Target: glyoxalase from Bacteroidota.

Target sequence: MIKGLFETHIEVSNMEEAIAFYSNILNLELAHIDHPRRIAFLWLTPAKKAMLGLWEKPSPIQKRHFAFQCDLEFIRDSAVSWLEKNDLKPYNFLNNGSAEPMVFAWMPAIAIYFDDPDGNSLEFISMLEGQGLPELGVINYVDWLKITETIQKPT

Starting nanobody (VHH), numbered sequentially along the chain: QVQLQESGGGSVQPGGSLTLSCAASGYISDIYLMGWFRQAPGKENEGVAAIEVIGDSPTYADSVKGRFTISRDNAKDTVYLRMNSLKPEDTAIYYCASSEDPRHMPRDDLYWGQGTQVTVSS

In silico complex, binder last:
Amino acid sequence: MIKGLFETHIEVSNMEEAIAFYSNILNLELAHIDHPRRIAFLWLTPAKKAMLGLWEKPSPIQKRHFAFQCDLEFIRDSAVSWLEKNDLKPYNFLNNGSAEPMVFAWMPAIAIYFDDPDGNSLEFISMLEGQGLPELGVINYVDWLKITETIQKPT
Amino acid sequence: QVQLQESGGGSVQPGGSLTLSCAASGYISDIYLMGWFRQAPGKENEGVAAIEVIGDSPTYADSVKGRFTISRDNAKDTVYLRMNSLKPEDTAIYYCASSEDPRHMPRDDLYWGQGTQVTVSS
Repeated sequence: MIKGLFETHIEVSNMEEAIAFYSNILNLELAHIDHPRRIAFLWLTPAKKAMLGLWEKPSPIQKRHFAFQCDLEFIRDSAVSWLEKNDLKPYNFLNNGSAEPMVFAWMPAIAIYFDDPDGNSLEFISMLEGQGLPELGVINYVDWLKITETIQKPT
Repeated sequence: QVQLQESGGGSVQPGGSLTLSCAASGYISDIYLMGWFRQAPGKENEGVAAIEVIGDSPTYADSVKGRFTISRDNAKDTVYLRMNSLKPEDTAIYYCASSEDPRHMPRDDLYWGQGTQVTVSS
């Protein structure tokens, strides 16, 4: 019986710089370095339930996308300013310059994007409560609230 | 090797309407999103509208919501941007873009058209 995704990896062009990004900026816990293979392993939160591997490869690396599960309050209230304070460029689904997090109404989930130093596409995501509304597509959070308050969505 | 060709730009008075079109050709099987960006003089490029190529779900920037409509011709791999109630601040070069990523429009990984000028003169 599968209980979840335990491990995946991404390619990075410099292992030590990537460790600094994922550990010091993103606050992931360094678990182990395999020096001969040039692989760093990081624990995801909560520790020891999931793992991200950083595999050093020559440039250009094969870019990938993945999302970190976060608290709704962080994404809603703090993530954009937090990313900017760390010299990262947050962007939303539309990449419209506002960086306002947007809602995938079918899940439903709120998300914001940014890139690591190698251009791997990263995402902060949190599930929202209530019924998914796939007909709405991707909308901003303010509109999601207006629509779901009108429907009086369960909490 | 995706090729995007915009058309429909031009000059119009405030309050007027224009419809832009963007035809996709070449290797289009991995396109999941198509959309429009615009760049006004002295400003950064900004996403204006996007549409999913399956399901036709649109997304709009707040600055154009209610005035612009994005739609897709399922048979022709063509996306349209119907622009109503145009304002001088809508003056920009409009670029069609396509994404192979179903979750977002990452500027550095988009395929871009050549752009078409829209001018709204007062």

All structures and outcomes were computed rather than measured, with each effect on binding judged by how a model scored the interface.

## Mutant 1: positions 57 and 107

The pair p.Ser57Arg + p.Arg107Leu was predicted to strengthen binding over the starting nanobody. In CDR2, Ser57 had only grazed target Pro134 and Gly137. The longer arginine reached this loop, hydrogen bonding to the Pro134 backbone and lying against Glu135 and Gly137. In CDR3, Leu107 gave up the old arginine's hydrogen bonds to target Asn95 but still rested against it. The added reach at 57 may explain the gain, although neither substitution was tested alone. Both entered the parent sequence, the best design so far.

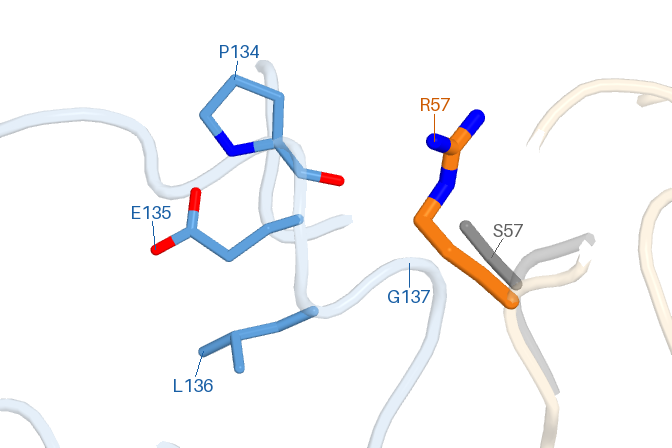
The p.Ser57Arg site beside target Pro134, Glu135 and Gly137, with the old side chain gray, the new one orange and target residues blue. These views use one predicted model apiece and draw its polar contacts as dashes; the text goes by what most predictions agree on, which may be fewer bonds.

## Mutant 2: positions 57 and 103–105

By the score, p.Arg57Gly + p.Arg103Phe + p.His104Gly + p.Met105Phe was far inferior to the parent sequence. It removed the new Arg57 side chain, the salt bridge from Arg103 to target Glu123, and the His104 ring, which had hydrogen bonded to target Ser121 amid several aromatic residues. The model could not place this mutant reliably, so its contacts were unknown and no single substitution could be blamed. None was kept.

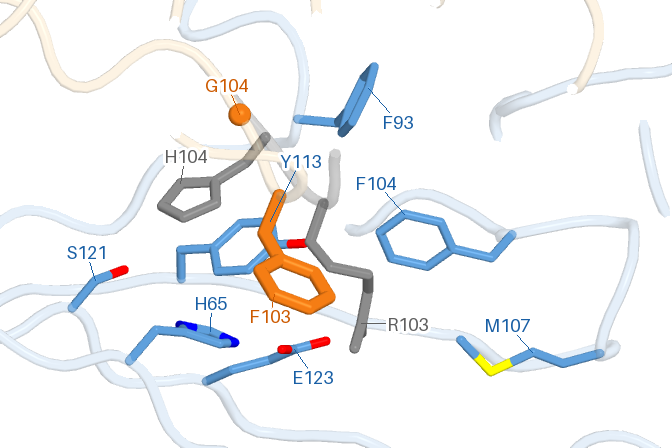
The p.Arg103Phe and p.His104Gly sites among target His65, Phe93, Tyr113, Ser121 and Glu123.

## Mutant 3: position 106

The single substitution p.Pro106Lys was superior by the score. This CDR3 proline had made only marginal contact with target Asn95. Lysine lay along target Tyr91, formed a salt bridge with Asp115 and hydrogen bonded to the backbone of Gly119. Its hydrocarbon stem and charged tip probably suited a patch where an aromatic ring adjoined an acid. Although binder Arg103 lost contact with target Phe104, Lys106 was carried forward.

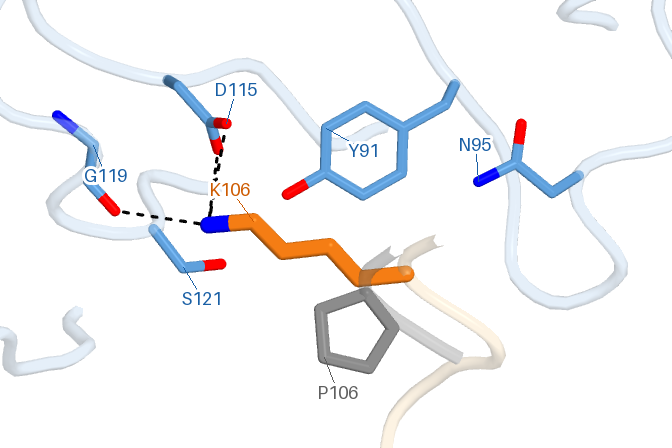
The p.Pro106Lys site with target Tyr91, Asn95, Asp115 and Gly119.

## Mutant 4: positions 58, 103, 106 and 107

Combining p.Pro58Ala + p.Arg103His + p.Lys106Ile + p.Leu107Phe was predicted to weaken binding greatly. No trustworthy complex emerged. Isoleucine could not have supplied the salt bridge from Lys106 to target Asp115, which was one plausible cost. The replacement of Arg103 beside target His65 and Tyr113, Leu107 beside target Asn95 or the peripheral Pro58 might also have contributed. The parent sequence stayed unchanged.

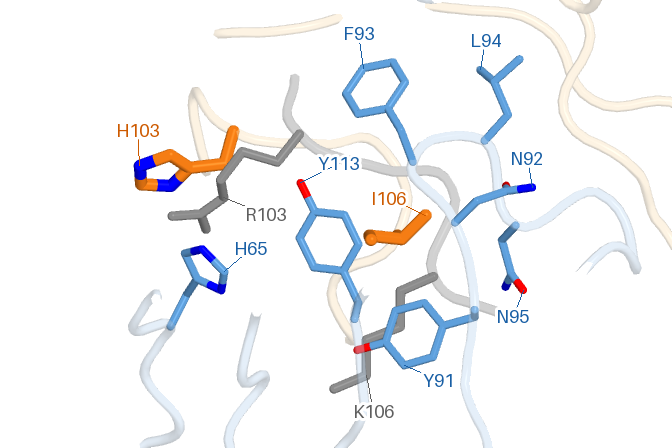
The p.Lys106Ile and p.Arg103His sites with target His65, Tyr91, Phe93 and Tyr113.

## Mutant 5: position 103

On its own, p.Arg103Glu was inferior by the score and was dropped. The CDR3 arginine had rested against target His65 and Tyr113. Glutamate kept the hydrogen bond from its backbone to Tyr113 and made one to His65, but lost the packing and brought a negative charge near target Glu123. Repulsion and poorer packing probably outweighed the new bond.

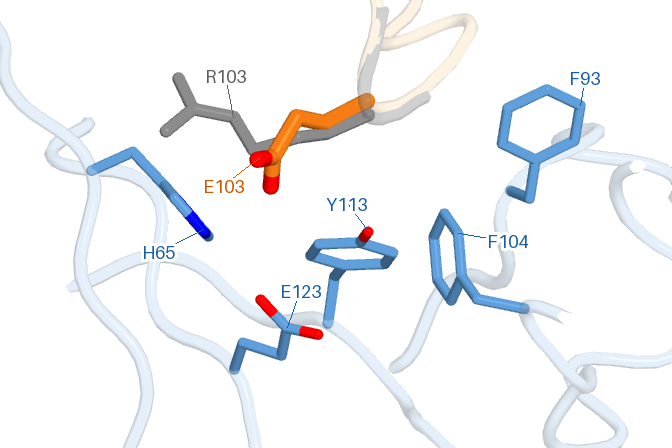
The p.Arg103Glu site with target His65, Tyr113 and Glu123.

## Mutant 6: positions 56 and 105

Predicted binding was essentially unchanged by p.Asp56Gly + p.Met105Phe. Position 56 in CDR2 had no lasting contact with the target in either form. At 105 in CDR3, the main chain kept its hydrogen bonds to target Phe93 and Asn95, as bonds that need no particular side chain often can. The new ring also leaned on target Leu94, without evident net benefit. The pair was not adopted.

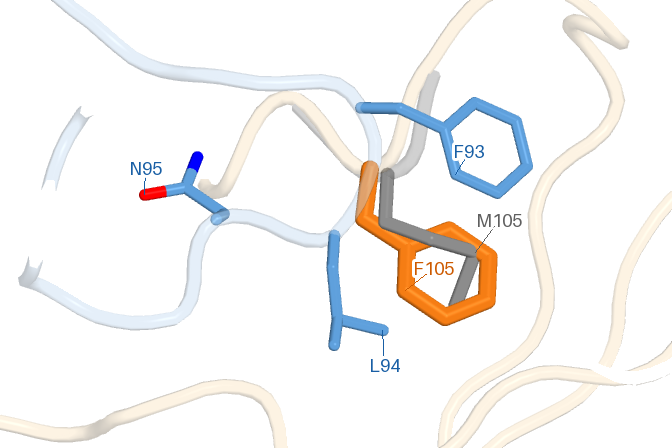
The p.Met105Phe site with target Phe93, Leu94 and Asn95.

## Mutant 7: position 52

The charge reversal p.Glu52Lys was predicted to weaken binding. Glu52 in CDR2 had brushed target Gly137 and Val138, whereas lysine found no consistent partner. Nearby, binder Thr59 gained contact with target Leu94. These small shifts did not explain the decline, and the parent sequence kept Glu52.

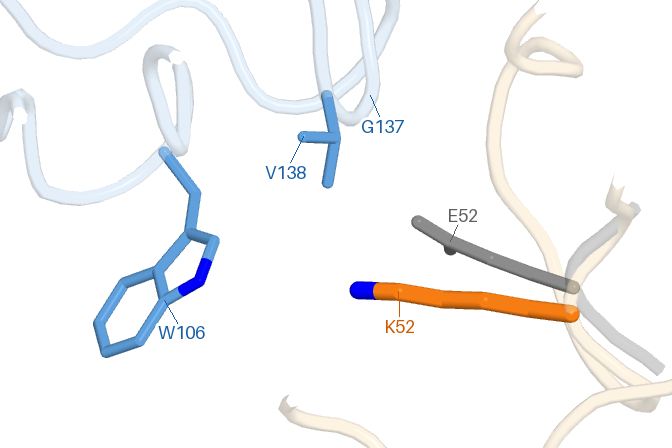
The p.Glu52Lys site with target Trp106, Gly137 and Val138.

## Mutant 8: positions 58 and 101

With p.Pro58Ser + p.Asp101Ser, the score was comparable to that of the parent sequence. Position 58 in CDR2 stayed at the fringe of the interface near target Val138, and position 101 in CDR3 engaged the target neither before nor after. Binder His104 lost its packing against target Phe93 at no apparent net cost. Neither serine was carried forward from this mutant.

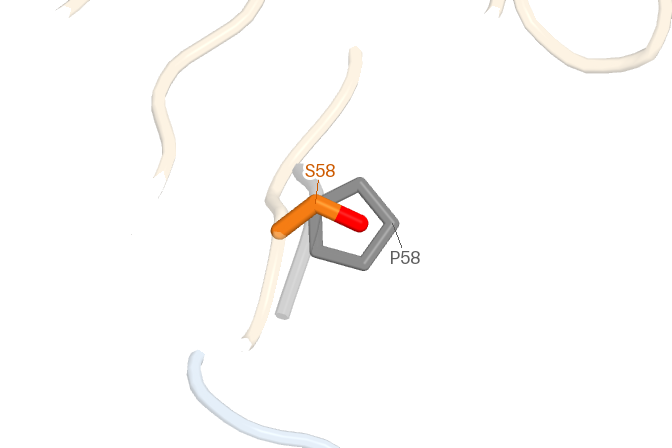
The p.Pro58Ser site, with no target residue near enough to draw.

## Mutant 9: position 56

Tested alone, p.Asp56Gly was neutral by the score and was not adopted. Neither aspartate nor glycine held a stable target contact, in agreement with mutant 6. A salt bridge between binder Glu44 and target Lys89 disappeared without a discernible penalty.

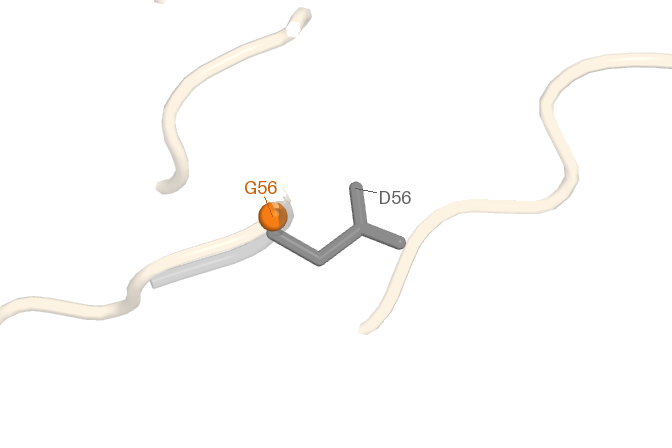
The p.Asp56Gly site, with no target residue within drawing range.

## Mutant 10: positions 56, 101, 104 and 105

Together, p.Asp56Gly + p.Asp101Ser + p.His104Gly + p.Met105Phe were predicted to strengthen binding, and all four joined the parent sequence. His104 had sat against target Tyr91, Phe93 and Tyr113 and hydrogen bonded to Ser121, while glycine merely skimmed Phe93. Binder Lys106 now packed against target Ser121. Binder Phe105 and Thr59 both met target Leu94, with Thr59 leaving target Met102. Positions 56 and 101 still had no steady contacts.

The other three substitutions had appeared in neutral mutants, which suggested a role for Gly104, perhaps in giving CDR3 room and flexibility to settle. It was never isolated, however, and had also been part of the much poorer mutant 2, so the credit belonged to the combination.

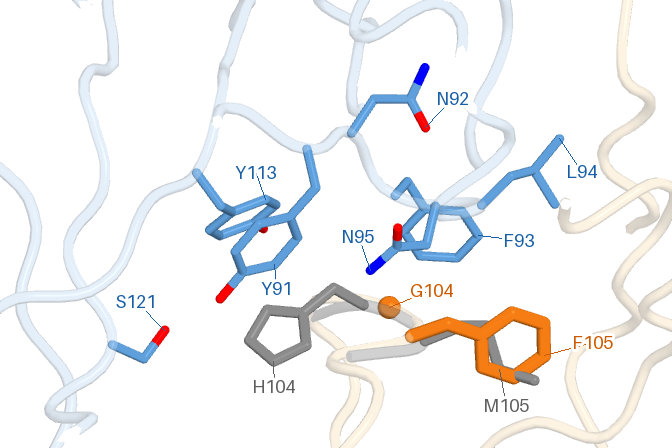
The p.Met105Phe and p.His104Gly sites with target Tyr91, Phe93, Leu94, Tyr113 and Ser121.

## Mutant 11: positions 32 and 58

The substitutions p.Tyr32Ala + p.Pro58Ser left predicted binding about level. Position 32 in CDR1 lacked a regular target partner with or without its ring, and Ser58 only grazed target Val138. Binder Arg103 traded packing against target Tyr113 for a salt bridge with Glu123. The parent sequence was retained.

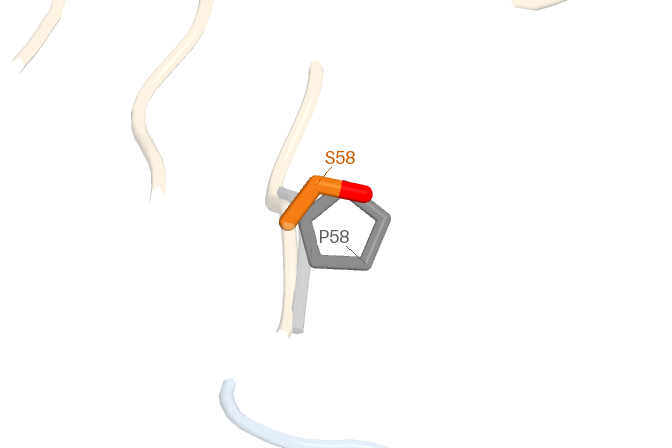
The p.Pro58Ser site, with no target residue close enough to show.

## Mutant 12: positions 50, 102, 104 and 108

The set p.Ala50Asn + p.Pro102Ser + p.Gly104Leu + p.Asp108Gln was markedly inferior by the score and was discarded. Asn50 in CDR2 pressed against target Phe93, Ser102 stayed marginal, and Leu104 filled space beside target His65, Tyr113 and Ser121. However, Gln108 lost the aspartate's salt bridge to target Lys63, and the main-chain hydrogen bond between binder Phe105 and target Phe93 broke. Binder Arg103 also shifted from target His65 and Tyr113 toward Phe104, Met107 and Glu123.

Leucine may have displaced the loop, though bulk alone was an incomplete explanation, since His104 had coexisted with that main-chain bond. The lost charge pair could have mattered as well.

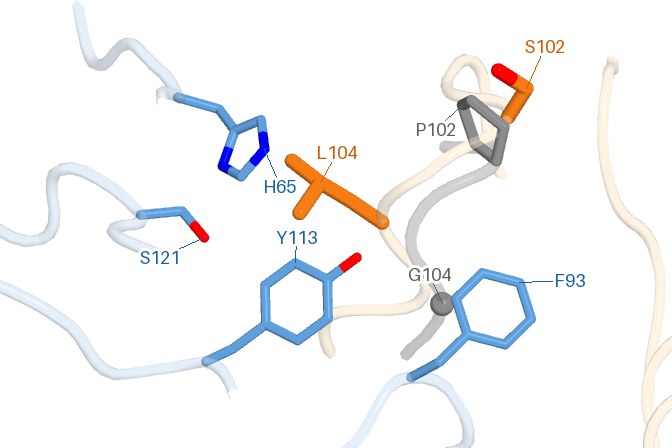
The p.Gly104Leu and p.Pro102Ser sites with target His65, Phe93, Tyr113 and Ser121.

## Mutant 13: positions 58 and 103

A large weakening of binding was predicted for p.Pro58Ile + p.Arg103Val, which was not kept. Ile58 remained peripheral, and Val103 preserved the arginine's packing against target His65 and Tyr113 and its backbone hydrogen bond. Binder Arg57 lost contact with target Glu135, but the contacts hardly accounted for so large a drop. Removing the positive charge near target Glu123 would fit with mutant 5, although an effect of isoleucine on CDR2 could not be excluded.

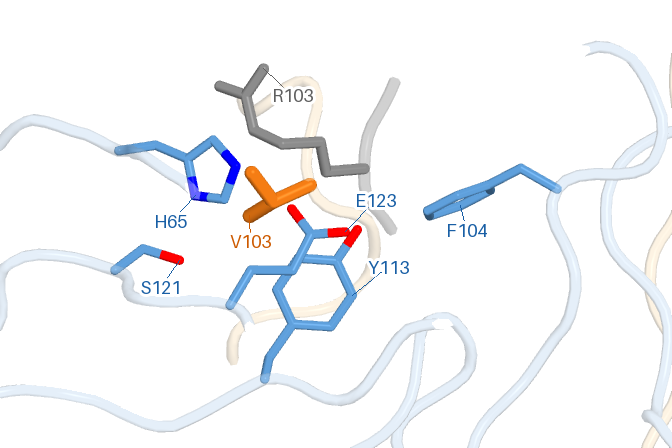
The p.Arg103Val site with target His65, Tyr113 and Glu123.

## Mutant 14: positions 55 and 58

By the score, p.Gly55Leu + p.Pro58Ser roughly matched the parent sequence, which stayed in place. Like the glycine before it, Leu55 in CDR2 found no stable contact, and Ser58 remained loosely beside target Leu136 and Val138. Binder Arg57 regained a hydrogen bond to the target Pro134 backbone, with no clear advantage.

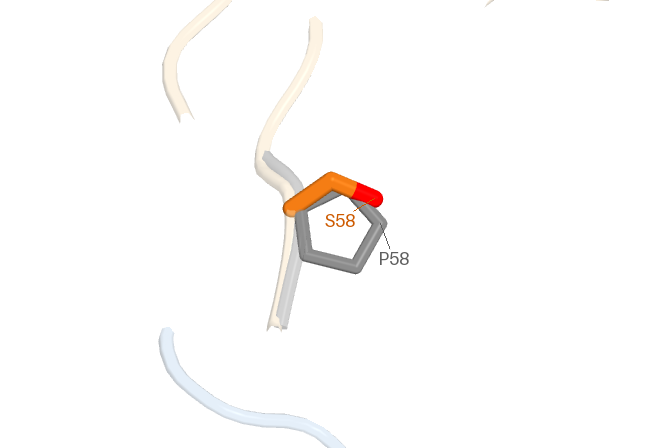
The p.Pro58Ser site, too far from target residues for any to be drawn.

## Mutant 15: positions 30 and 32

The CDR1 pair p.Asp30Ser + p.Tyr32Ala made little difference to predicted binding and was not adopted. Neither position engaged the target consistently before or after. Binder Arg103 exchanged target His65 and Tyr113 for packing against Phe104 and a salt bridge with Glu123, suggesting that it had alternative arrangements of similar value.

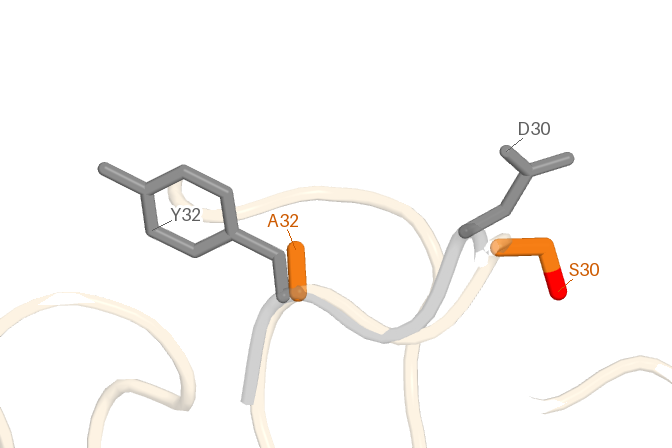
The p.Asp30Ser and p.Tyr32Ala sites, with no target residue near enough to appear.

## Final design

Mutant 10 was the best overall and far superior to the starting nanobody by the score, with a confidently predicted interface. It carried p.Asp56Gly + p.Ser57Arg + p.Asp101Ser + p.His104Gly + p.Met105Phe + p.Pro106Lys + p.Arg107Leu.

Final sequence: QVQLQESGGGSVQPGGSLTLSCAASGYISDIYLMGWFRQAPGKENEGVAAIEVIGGRPTYADSVKGRFTISRDNAKDTVYLRMNSLKPEDTAIYYCASSESPRGFKLDDLYWGQGTQVTVSS

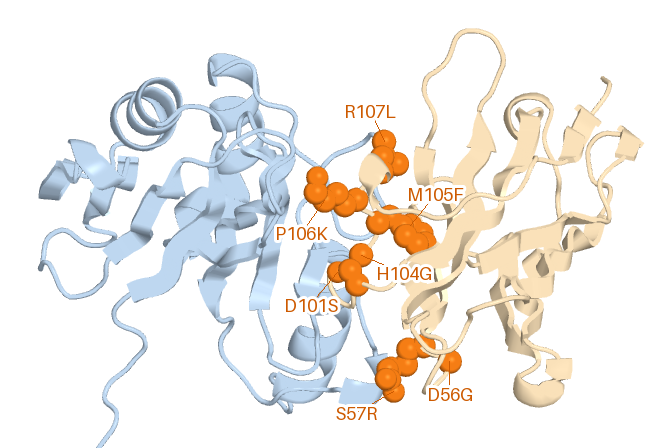
The whole final complex, with the target pale blue, the binder pale orange and side chains that differ from the start as orange spheres.

## What the predictions favored

The modelled interface centered on target Phe93, Leu94 and Asn95. The binder held this stretch through main-chain hydrogen bonds from Gly47 and position 105, surrounded by Leu33, Phe37, Thr59, Phe105 and Leu107. Methionine and phenylalanine appeared similarly acceptable at 105.

Around this center, the predictions favored long, positively charged binder side chains. The clearest cases were Lys106, reaching target Tyr91 and Asp115, and Arg103, beside target His65, Tyr113 and Glu123. Arg57 against the target's Pro134–Gly137 loop and a small glycine at 104 were favored only within combinations. Binder Asp108 and framework Lys65 supplied salt bridges to target Lys63 and Asp143, respectively, though neither was tested alone.

The predictions argued against glutamate at binder position 103 and lysine at 52. Less directly, they disfavored other replacements of Arg103, loss of the charges at 106 or 108, and changes that disturbed the main-chain pairing at 105. The substitutions tried at 30, 32, 55, 56 and 101, and serine at 58, appeared tolerated but showed no benefit of their own.